The target was a nucleotidyltransferase family protein from Campylobacter sputorum, or possibly one domain of it, and the binder was a helical miniprotein of 88 residues. Every structure and every effect on binding described here came from computation, not from experiment.

Target sequence: MLTKDDILKYLSEIKPLLQKDGIKEIGLFESYAIGEEETNSDVDLVVFTEKEFLDRLKGIDCILYFENLREKISKDLNKPVDLVKVFQKKN

Starting binder sequence: MMTLKEITKKLKEVDSTLKATVKEFSGDSELSKAIRANANSLIIAVNQIMAIKDLKLKEKYLFKLIRAFKKFLRAVEIVTKNLPYGLN

Here is the predicted structure of the unmutated complex.
């Protein structure tokens, strides 16, 4: 059974590799307004990139990068993954 | 399998929405700048897919674009409507 702690450990392990690509942060999506029920269908992840990420990877290349990342994580966790790039982390 | 006309129509619809988004978020805030940069990256993808000659390949990348476009719109909605989210 895949737990939240298992996912967080995995993300910590891959984070240095992602930072080389220009990923500033990757995390597990969490919402207090969605309610108390947990559905365990997909692993929902959010990604923040360095400001200059889009200077290096534009258009199709950017789309493919994030699709490949989603596929890699999904394979490594043996779970469907939804990966959303978020524009700015709130301070 | 989609026809060329159907693919082209969908690409133009996506392009129009992205350009409207760039215009809507024209301010100097860091959020507006990030939204425009991501929208402009997708506009580049629209143009690249328009140039694909192989119809089957063009359709394949159209579906990839549509998935990324929907995620972009969801991200805009999250950050502009104060929907809660968290990072662990």
């Amino acid at each position: 059974m895949l737990t939240k702690d298992d996912i967080l450990k995995y993300l910590s392990e891959i984070k240095p590799l992602l930072q080389k690509d220009g990923i500033k942060e990757i995390g597990l999506f969490e919402s207090y307004a969605i309610g108390e029920e947990e559905t365990n269908s997909d692993v929902d992840l959010v990604v923040f990139t360095e400001k200059e990420f889009l200077d290096r990877l534009k258009g199709i290349d950017c789309i493919l990068y994030f699709e490949n990342l989603r596929e890699k994580i999904s394979k490594d966790l043996n779970k469907p993954v939804d990966l959303v790039k978020v524009f700015q982390k709130k301070n | 399998m989609m026809t060329l006309k159907e693919i082209t129509k969908k690409l133009k619809e996506v392009d129009s929405t992205l350009k409207a988004t760039v215009k809507e978020f024209s301010g100097d805030s860091e959020l507006s700048k990030a939204i425009r940069a991501n929208a402009n990256s997708l506009i580049i993808a629209v143009n690249q897919i328009m140039a694909i000659k192989d119809l089957k390949l063009k359709e394949k990348y159209l579906f990839k674009l549509i998935r990324a476009f929907k995620k972009f719109l969801r991200a805009v909605e999250i950050v502009t409507k104060n929907l809660p989210y968290g990072l662990n």

The site combined a helical face with a neighboring strand and loop. On the helical side, target I60, I63 and L64 offered a hydrophobic surface, flanked by exposed backbone at G59 and by the charges of E67 and R70. The strand ran from target D82 to K85 and led into a loop bearing F87. The binder covered this site with its second and third helices. Each mutant carried a single change and was compared with the current lead, initially the starting binder.

## Mutant 1: A75L

In complex with the target, A75L was predicted to be an affinity-reducing change. A75, in the binder's third helix, had rested against target F87. Leucine met target V84 and V86 instead, and the binder moved on the site. Binder I78 reached target F29, but binder N38 left target L54, and binder K71 lost its hydrogen bond to the backbone of target L83. The larger side chain probably did not fit the original arrangement.

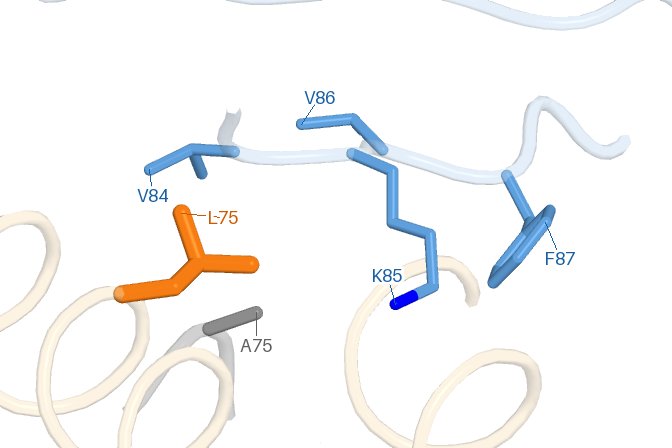
A75L near target V84, K85, V86 and F87, with the old side chain in gray, the new one in orange and target residues in blue. These views use one predicted model apiece and draw its polar contacts as dashes; the discussion ignores those that don't recur across predictions.

## Mutant 2: L31Q

With L31Q, computed binding came out about equal to that of the current lead. L31, in the second helix, had only grazed target F87 and Q88, and glutamine found no lasting partner. Although binder Y85 picked up a contact with target F48, the change was not kept.

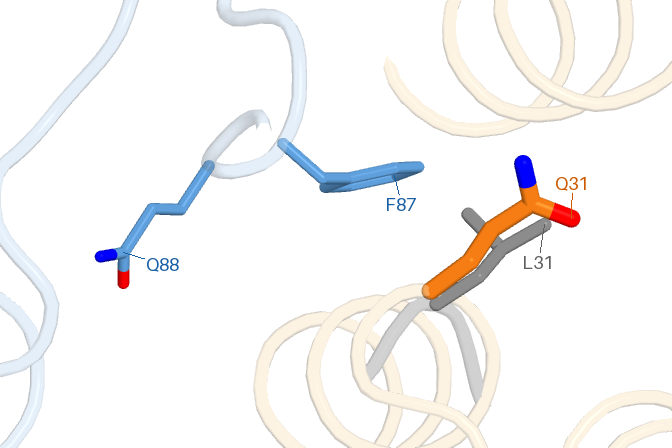
L31Q beside target F87 and Q88.

## Mutant 3: A34P

A34P made no appreciable difference to predicted engagement of the target. Alanine and proline both lay against target F87 from the second helix. Proline often disrupts helices, but here it preserved the small nonpolar contact without improving on it.

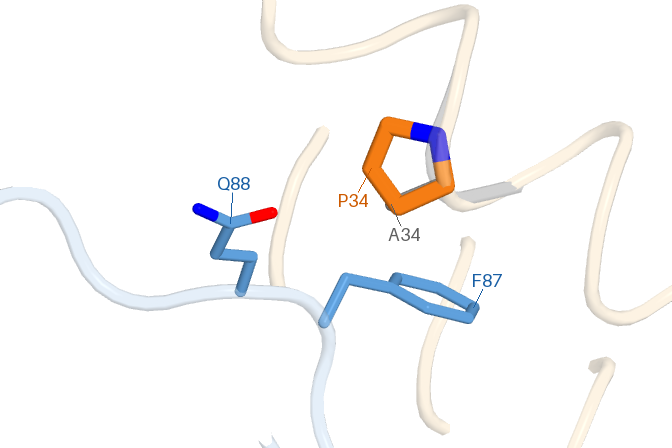
A34P beside target F87 and Q88.

## Mutant 4: K64L

For K64L, predicted binding was flat. The lysine, in the third helix, had touched target L64 and formed a salt bridge with target E67. Leucine still touched E67 but could not pair with its charge, and binder R67 came close to the like-charged target R70. The salt bridge appeared dispensable, perhaps because exposed ion pairs compete with water.

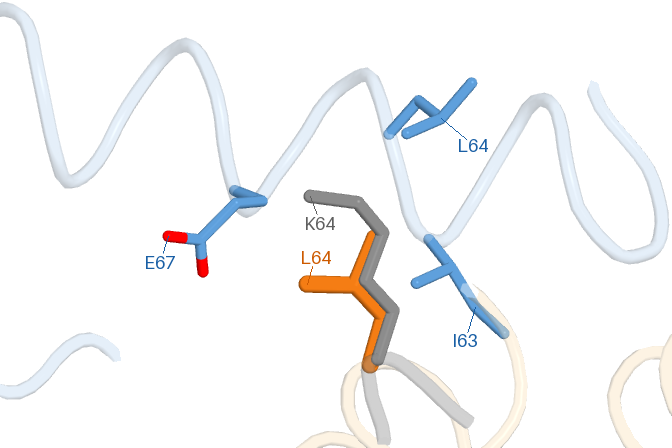
K64L with target I63, L64 and E67.

## Mutant 5: K71M

Set against the current lead, K71M had the advantage in predicted binding. K71, in the third helix, had made a salt bridge with target D82 and a hydrogen bond to the L83 backbone, but it also sat near the positive charge of target R70. Methionine lay along target D82, L83 and V84. Elsewhere, binder R74 gained a salt bridge with target D44, binder R67 settled against R70 despite their like charges, and binder K64 lost its bridge to target E67.

A flexible, uncharged chain plausibly suited this spot because it could follow the strand without the cost of shielding a charge from water. K71M was carried forward in the new lead.

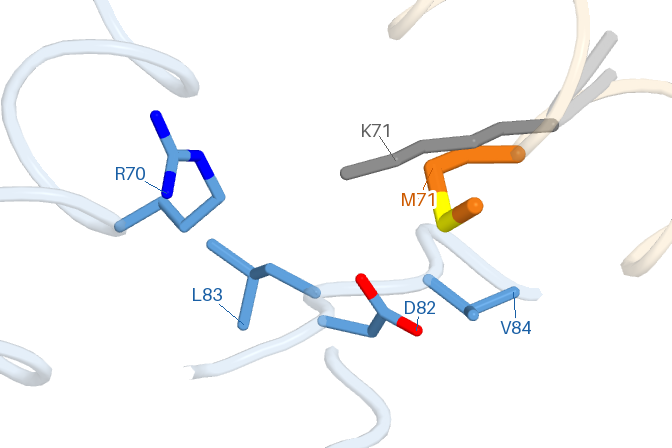
K71M with target R70, D82, L83 and V84.

## Mutant 6: A45L

A45L proved a strongly affinity-reducing change in the modelled complex. A45, in the second helix, had fitted against target G59 and I60. Leucine kept those contacts and added target I63, but binder S41 lost its hydrogen bonds to the G59 backbone, and binder L42 was parted from I63. The extra bulk seemed to act as a wedge where the helix needed to approach closely.

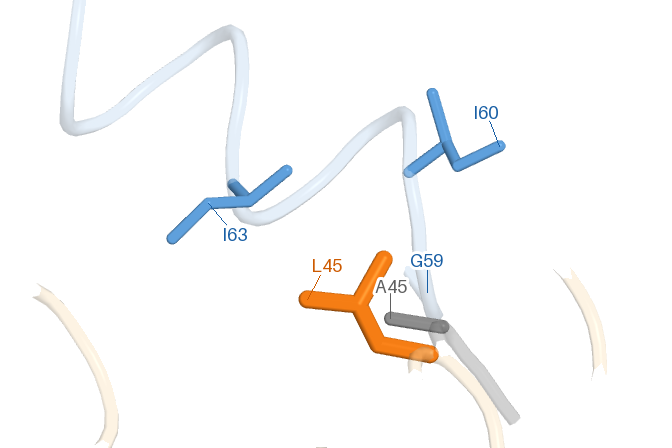
A45L with target G59, I60 and I63.

## Mutant 7: A37R

With A37R, binding was expected to be about as strong as that of the current lead. Alanine, in the second helix, had hardly reached target L54, whereas the long arginine side chain leaned against it. This added contact, probably a peripheral one, was not enough to displace the lead.

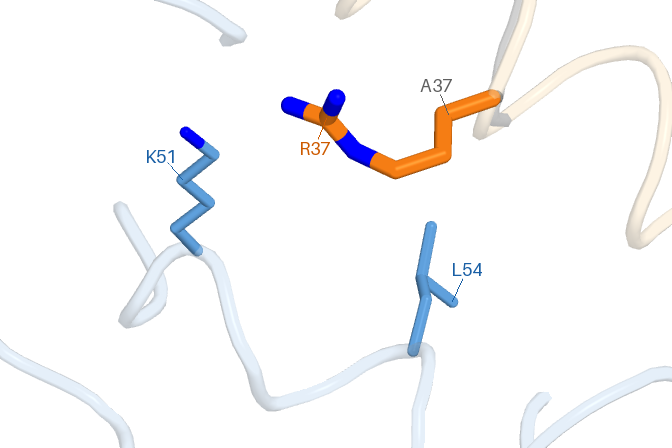
A37R near target K51 and L54.

## Mutant 8: Y61L

Y61L left computed engagement of the target essentially unchanged. In the current lead, this third-helix tyrosine touched target L64, and leucine touched target I60 instead. Binder K64 regained its salt bridge with target E67, and binder L87 met target V46. The aromatic ring was apparently not required.

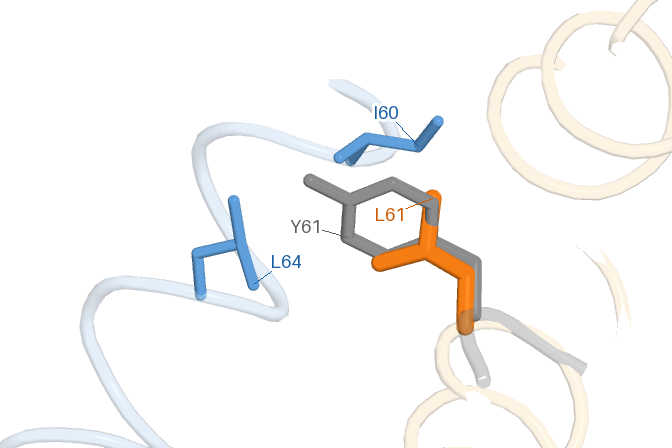
Y61L with target I60 and L64.

## Mutant 9: Y61D

For Y61D, predicted binding stayed level. Aspartate likewise traded target L64 for I60, while binder A45 lost touch with I60. A buried carboxylate would usually be costly beside such hydrophobic residues, so the tolerance of both leucine and aspartate suggested a partly exposed position.

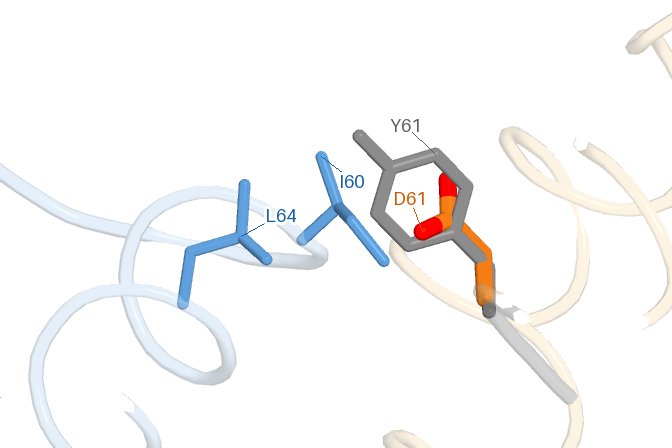
Y61D with target I60 and L64.

## Mutant 10: M71L

Between M71L and the current lead, the predicted advantage went to the lead. Methionine had lain along target D82, L83 and V84, but leucine only brushed the last two. A new salt bridge between binder E30 and target K51 did not make up the difference. Being nonpolar was evidently not enough at position 71: the shorter, branched leucine seemed unable to follow the strand, and methionine was retained.

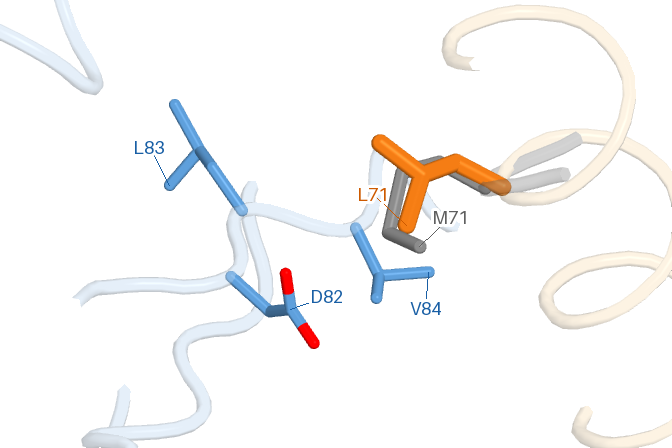
M71L with target D82, L83 and V84.

## Mutant 11: A75W

A75W was an affinity-reducing change according to the prediction. Like leucine before it, tryptophan exchanged alanine's contact with target F87 for V84 and V86, and the binder was displaced. This time binder I35, F72 and V76 all lost hold of target F87. Both substitutions suggested that a small residue at position 75 left room for that ring to settle between the helices.

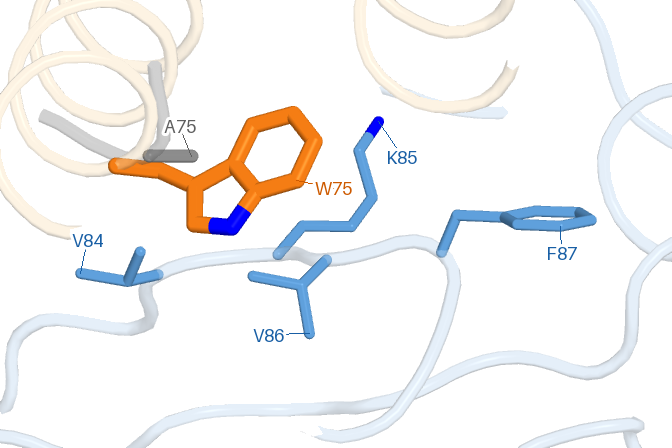
A75W with target V84, K85, V86 and F87.

## Mutant 12: K81N

With K81N, modelled binding roughly matched that of the current lead. Neither lysine nor asparagine at this third-helix position made a persistent contact with the target, consistent with a charge that played little part in recognition.

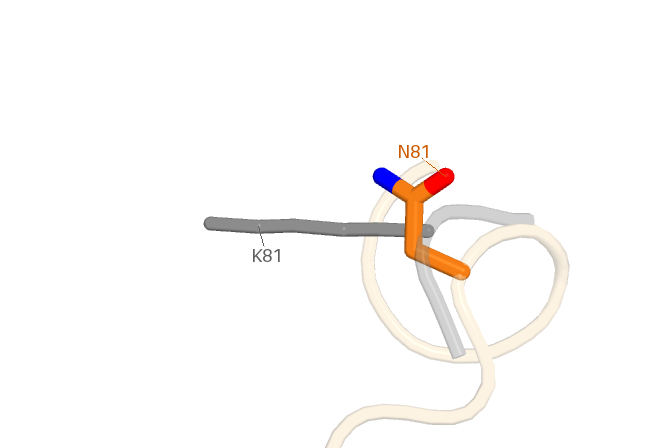
K81N, with no target residue close enough to be drawn.

## Mutant 13: N38I

The predicted result of N38I was a loss in engagement of the target. N38, in the second helix, had touched target L54 and F87 and formed a hydrogen bond with target K85. Isoleucine stayed against F87 and touched K85, but gave up the hydrogen bond and L54, while binder M71 slipped off target V84. The amide probably supplied a polar match and a shape that a branched hydrocarbon could not.

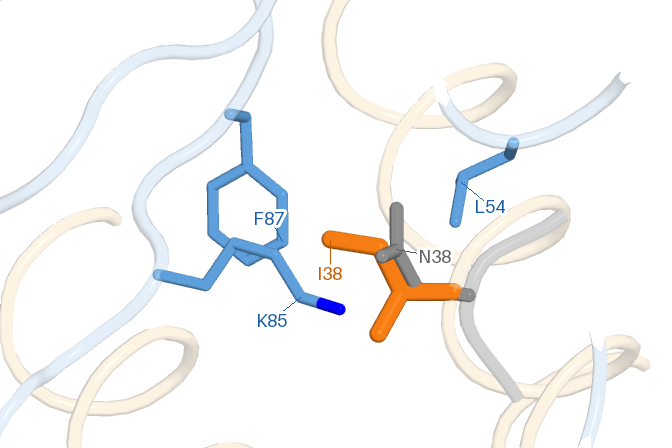
N38I with target L54, K85 and F87.

## Mutant 14: I49V

Computed binding held steady for I49V. Both residues reached target I60 from the second helix, so shortening the side chain by one carbon preserved the hydrophobic contact. The lead kept its isoleucine.

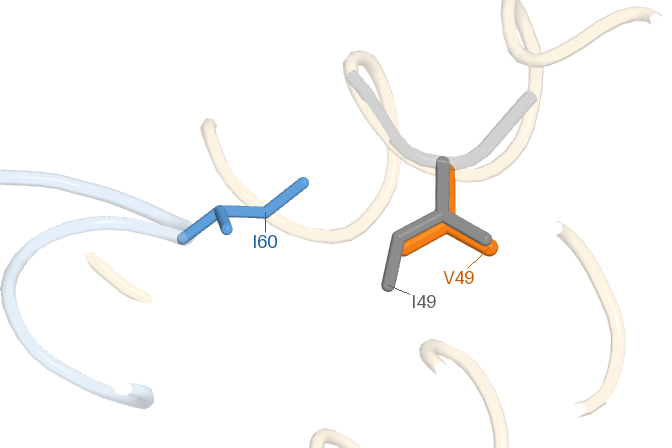
I49V beside target I60.

## Mutant 15: L31I

L31I and the current lead tied in predicted binding. Binder L31 rested on target F87 in this lead, whereas isoleucine made no stable contact. Together with L31Q, this suggested that position 31 added little to the grip on that ring.

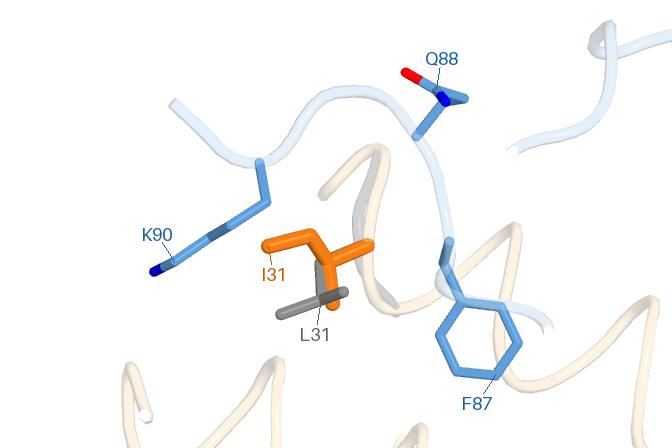
L31I near target F87, Q88 and K90.

## Mutant 16: L87F

In the modelled complex, L87F was an affinity-enhancing change. Binder L87, in the loop after the third helix, had lacked a consistent partner. Phenylalanine nestled against target E25, I26, G27, V46, V47 and F48, and also met V86 and K89. Around it, binder I78 and L83 formed backbone-mediated hydrogen bonds with target N91, and binder Y85 formed a hydrogen bond to the backbone of target Q88.

The broad, flat ring probably fitted this largely nonpolar strand surface better than leucine, anchoring the binder's tail and helping its neighbors engage. The mutant, now carrying both K71M and L87F, became the current lead.

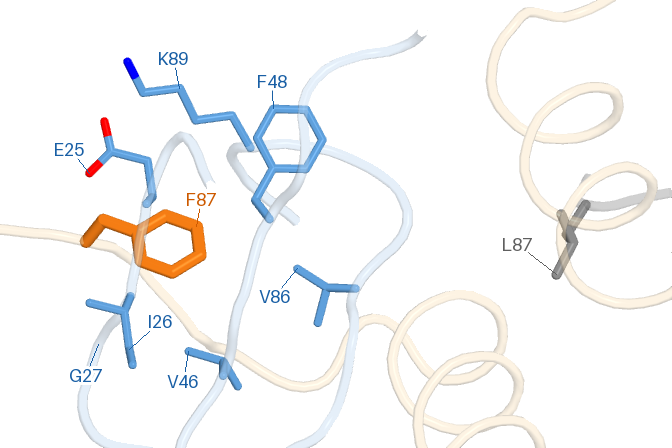
L87F with target E25, I26, G27, V46, F48, V86 and K89, the old binder being superimposed on the new pose.

## Mutant 17: F72M

With F72M, predicted binding came out weaker than for the current lead. Binder F72, in the third helix, had pressed against target F87, while methionine made no lasting contact. The binder changed position, and its L31, A34 and I35 also lost that ring. New contacts of binder R74 with target E30, and of binder Y85 with target V46 and F48, did not compensate. The rigid aromatic side chain likely helped shape the pocket around target F87.

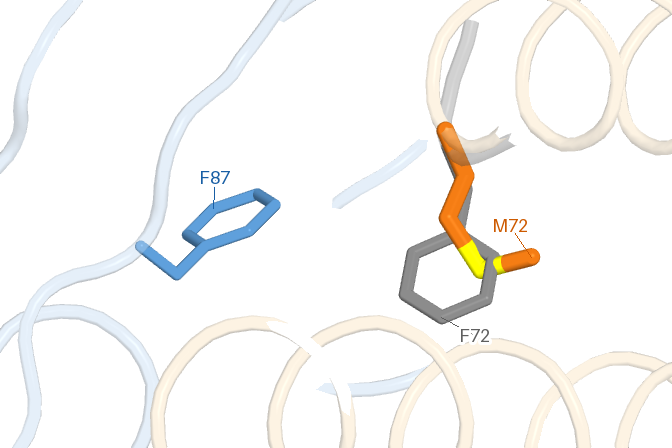
F72M beside target F87.

## Mutant 18: E30R

E30R had no clear effect on computed engagement of the target. Binder E30, in the second helix, had formed a salt bridge with target K51, and arginine had no regular partner. Even charge reversal was tolerated, suggesting that this ion pair contributed little.

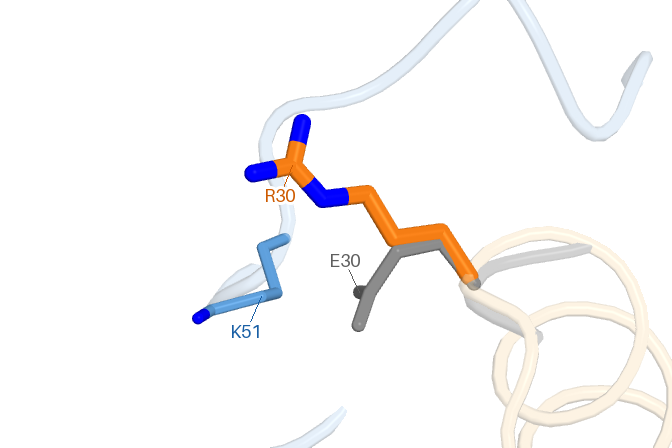
E30R near target K51.

## Mutant 19: V76L

For V76L, predicted binding neither rose nor fell appreciably. Valine and leucine each touched target F87 from the third helix. Unlike its neighbor at 75, this position accepted a somewhat larger side chain, but without benefit, and the change was not adopted.

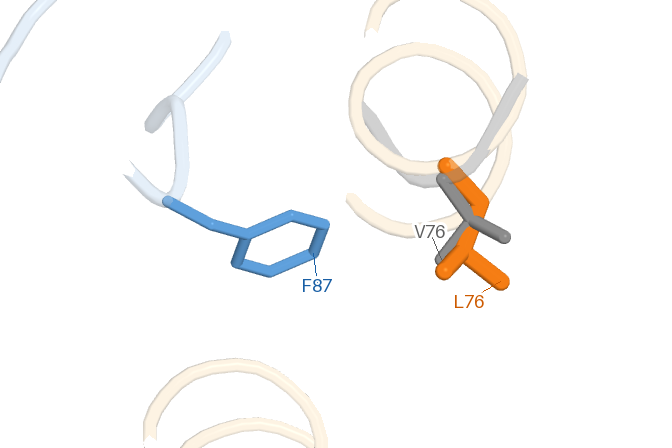
V76L beside target F87.

## The final design and the target's preferences

The best design overall combined K71M and L87F. It was predicted to bind far better than the starting binder, and its interface was modelled with confidence.

Final binder sequence: MMTLKEITKKLKEVDSTLKATVKEFSGDSELSKAIRANANSLIIAVNQIMAIKDLKLKEKYLFKLIRAFKMFLRAVEIVTKNLPYGFN

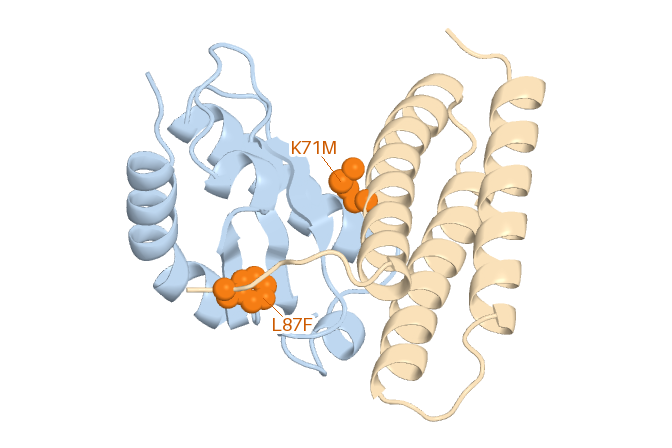
The whole final complex, with the target in pale blue, the binder in pale orange and the side chains that differ from the start as orange spheres.

The predictions favored an exchange of aromatic anchors. The binder's own F87 lay on the target's strands around G27, V46 and F48, where phenylalanine outperformed leucine. The target's F87 sat in a largely nonpolar pocket between the binder's helices, best served by an aromatic residue at binder position 72 and a small one at 75. Beside it, binder N38 offered an amide to target K85, and the long, flexible, uncharged M71 suited the strand at target D82 and L83 better than lysine or leucine.

On the helical side, the predictions favored alanine at binder position 45, which let binder S41 reach the backbone of target G59 while binder L42 and I49 covered target I63 and I60. Binder positions 30, 31, 34, 37, 49, 61, 64, 76 and 81 tolerated the changes tried, and the salt bridges at 30 and 64 appeared optional. The changes to avoid were added bulk at 45 or 75, loss of the ring at 72, and branched hydrocarbons in place of N38 or M71.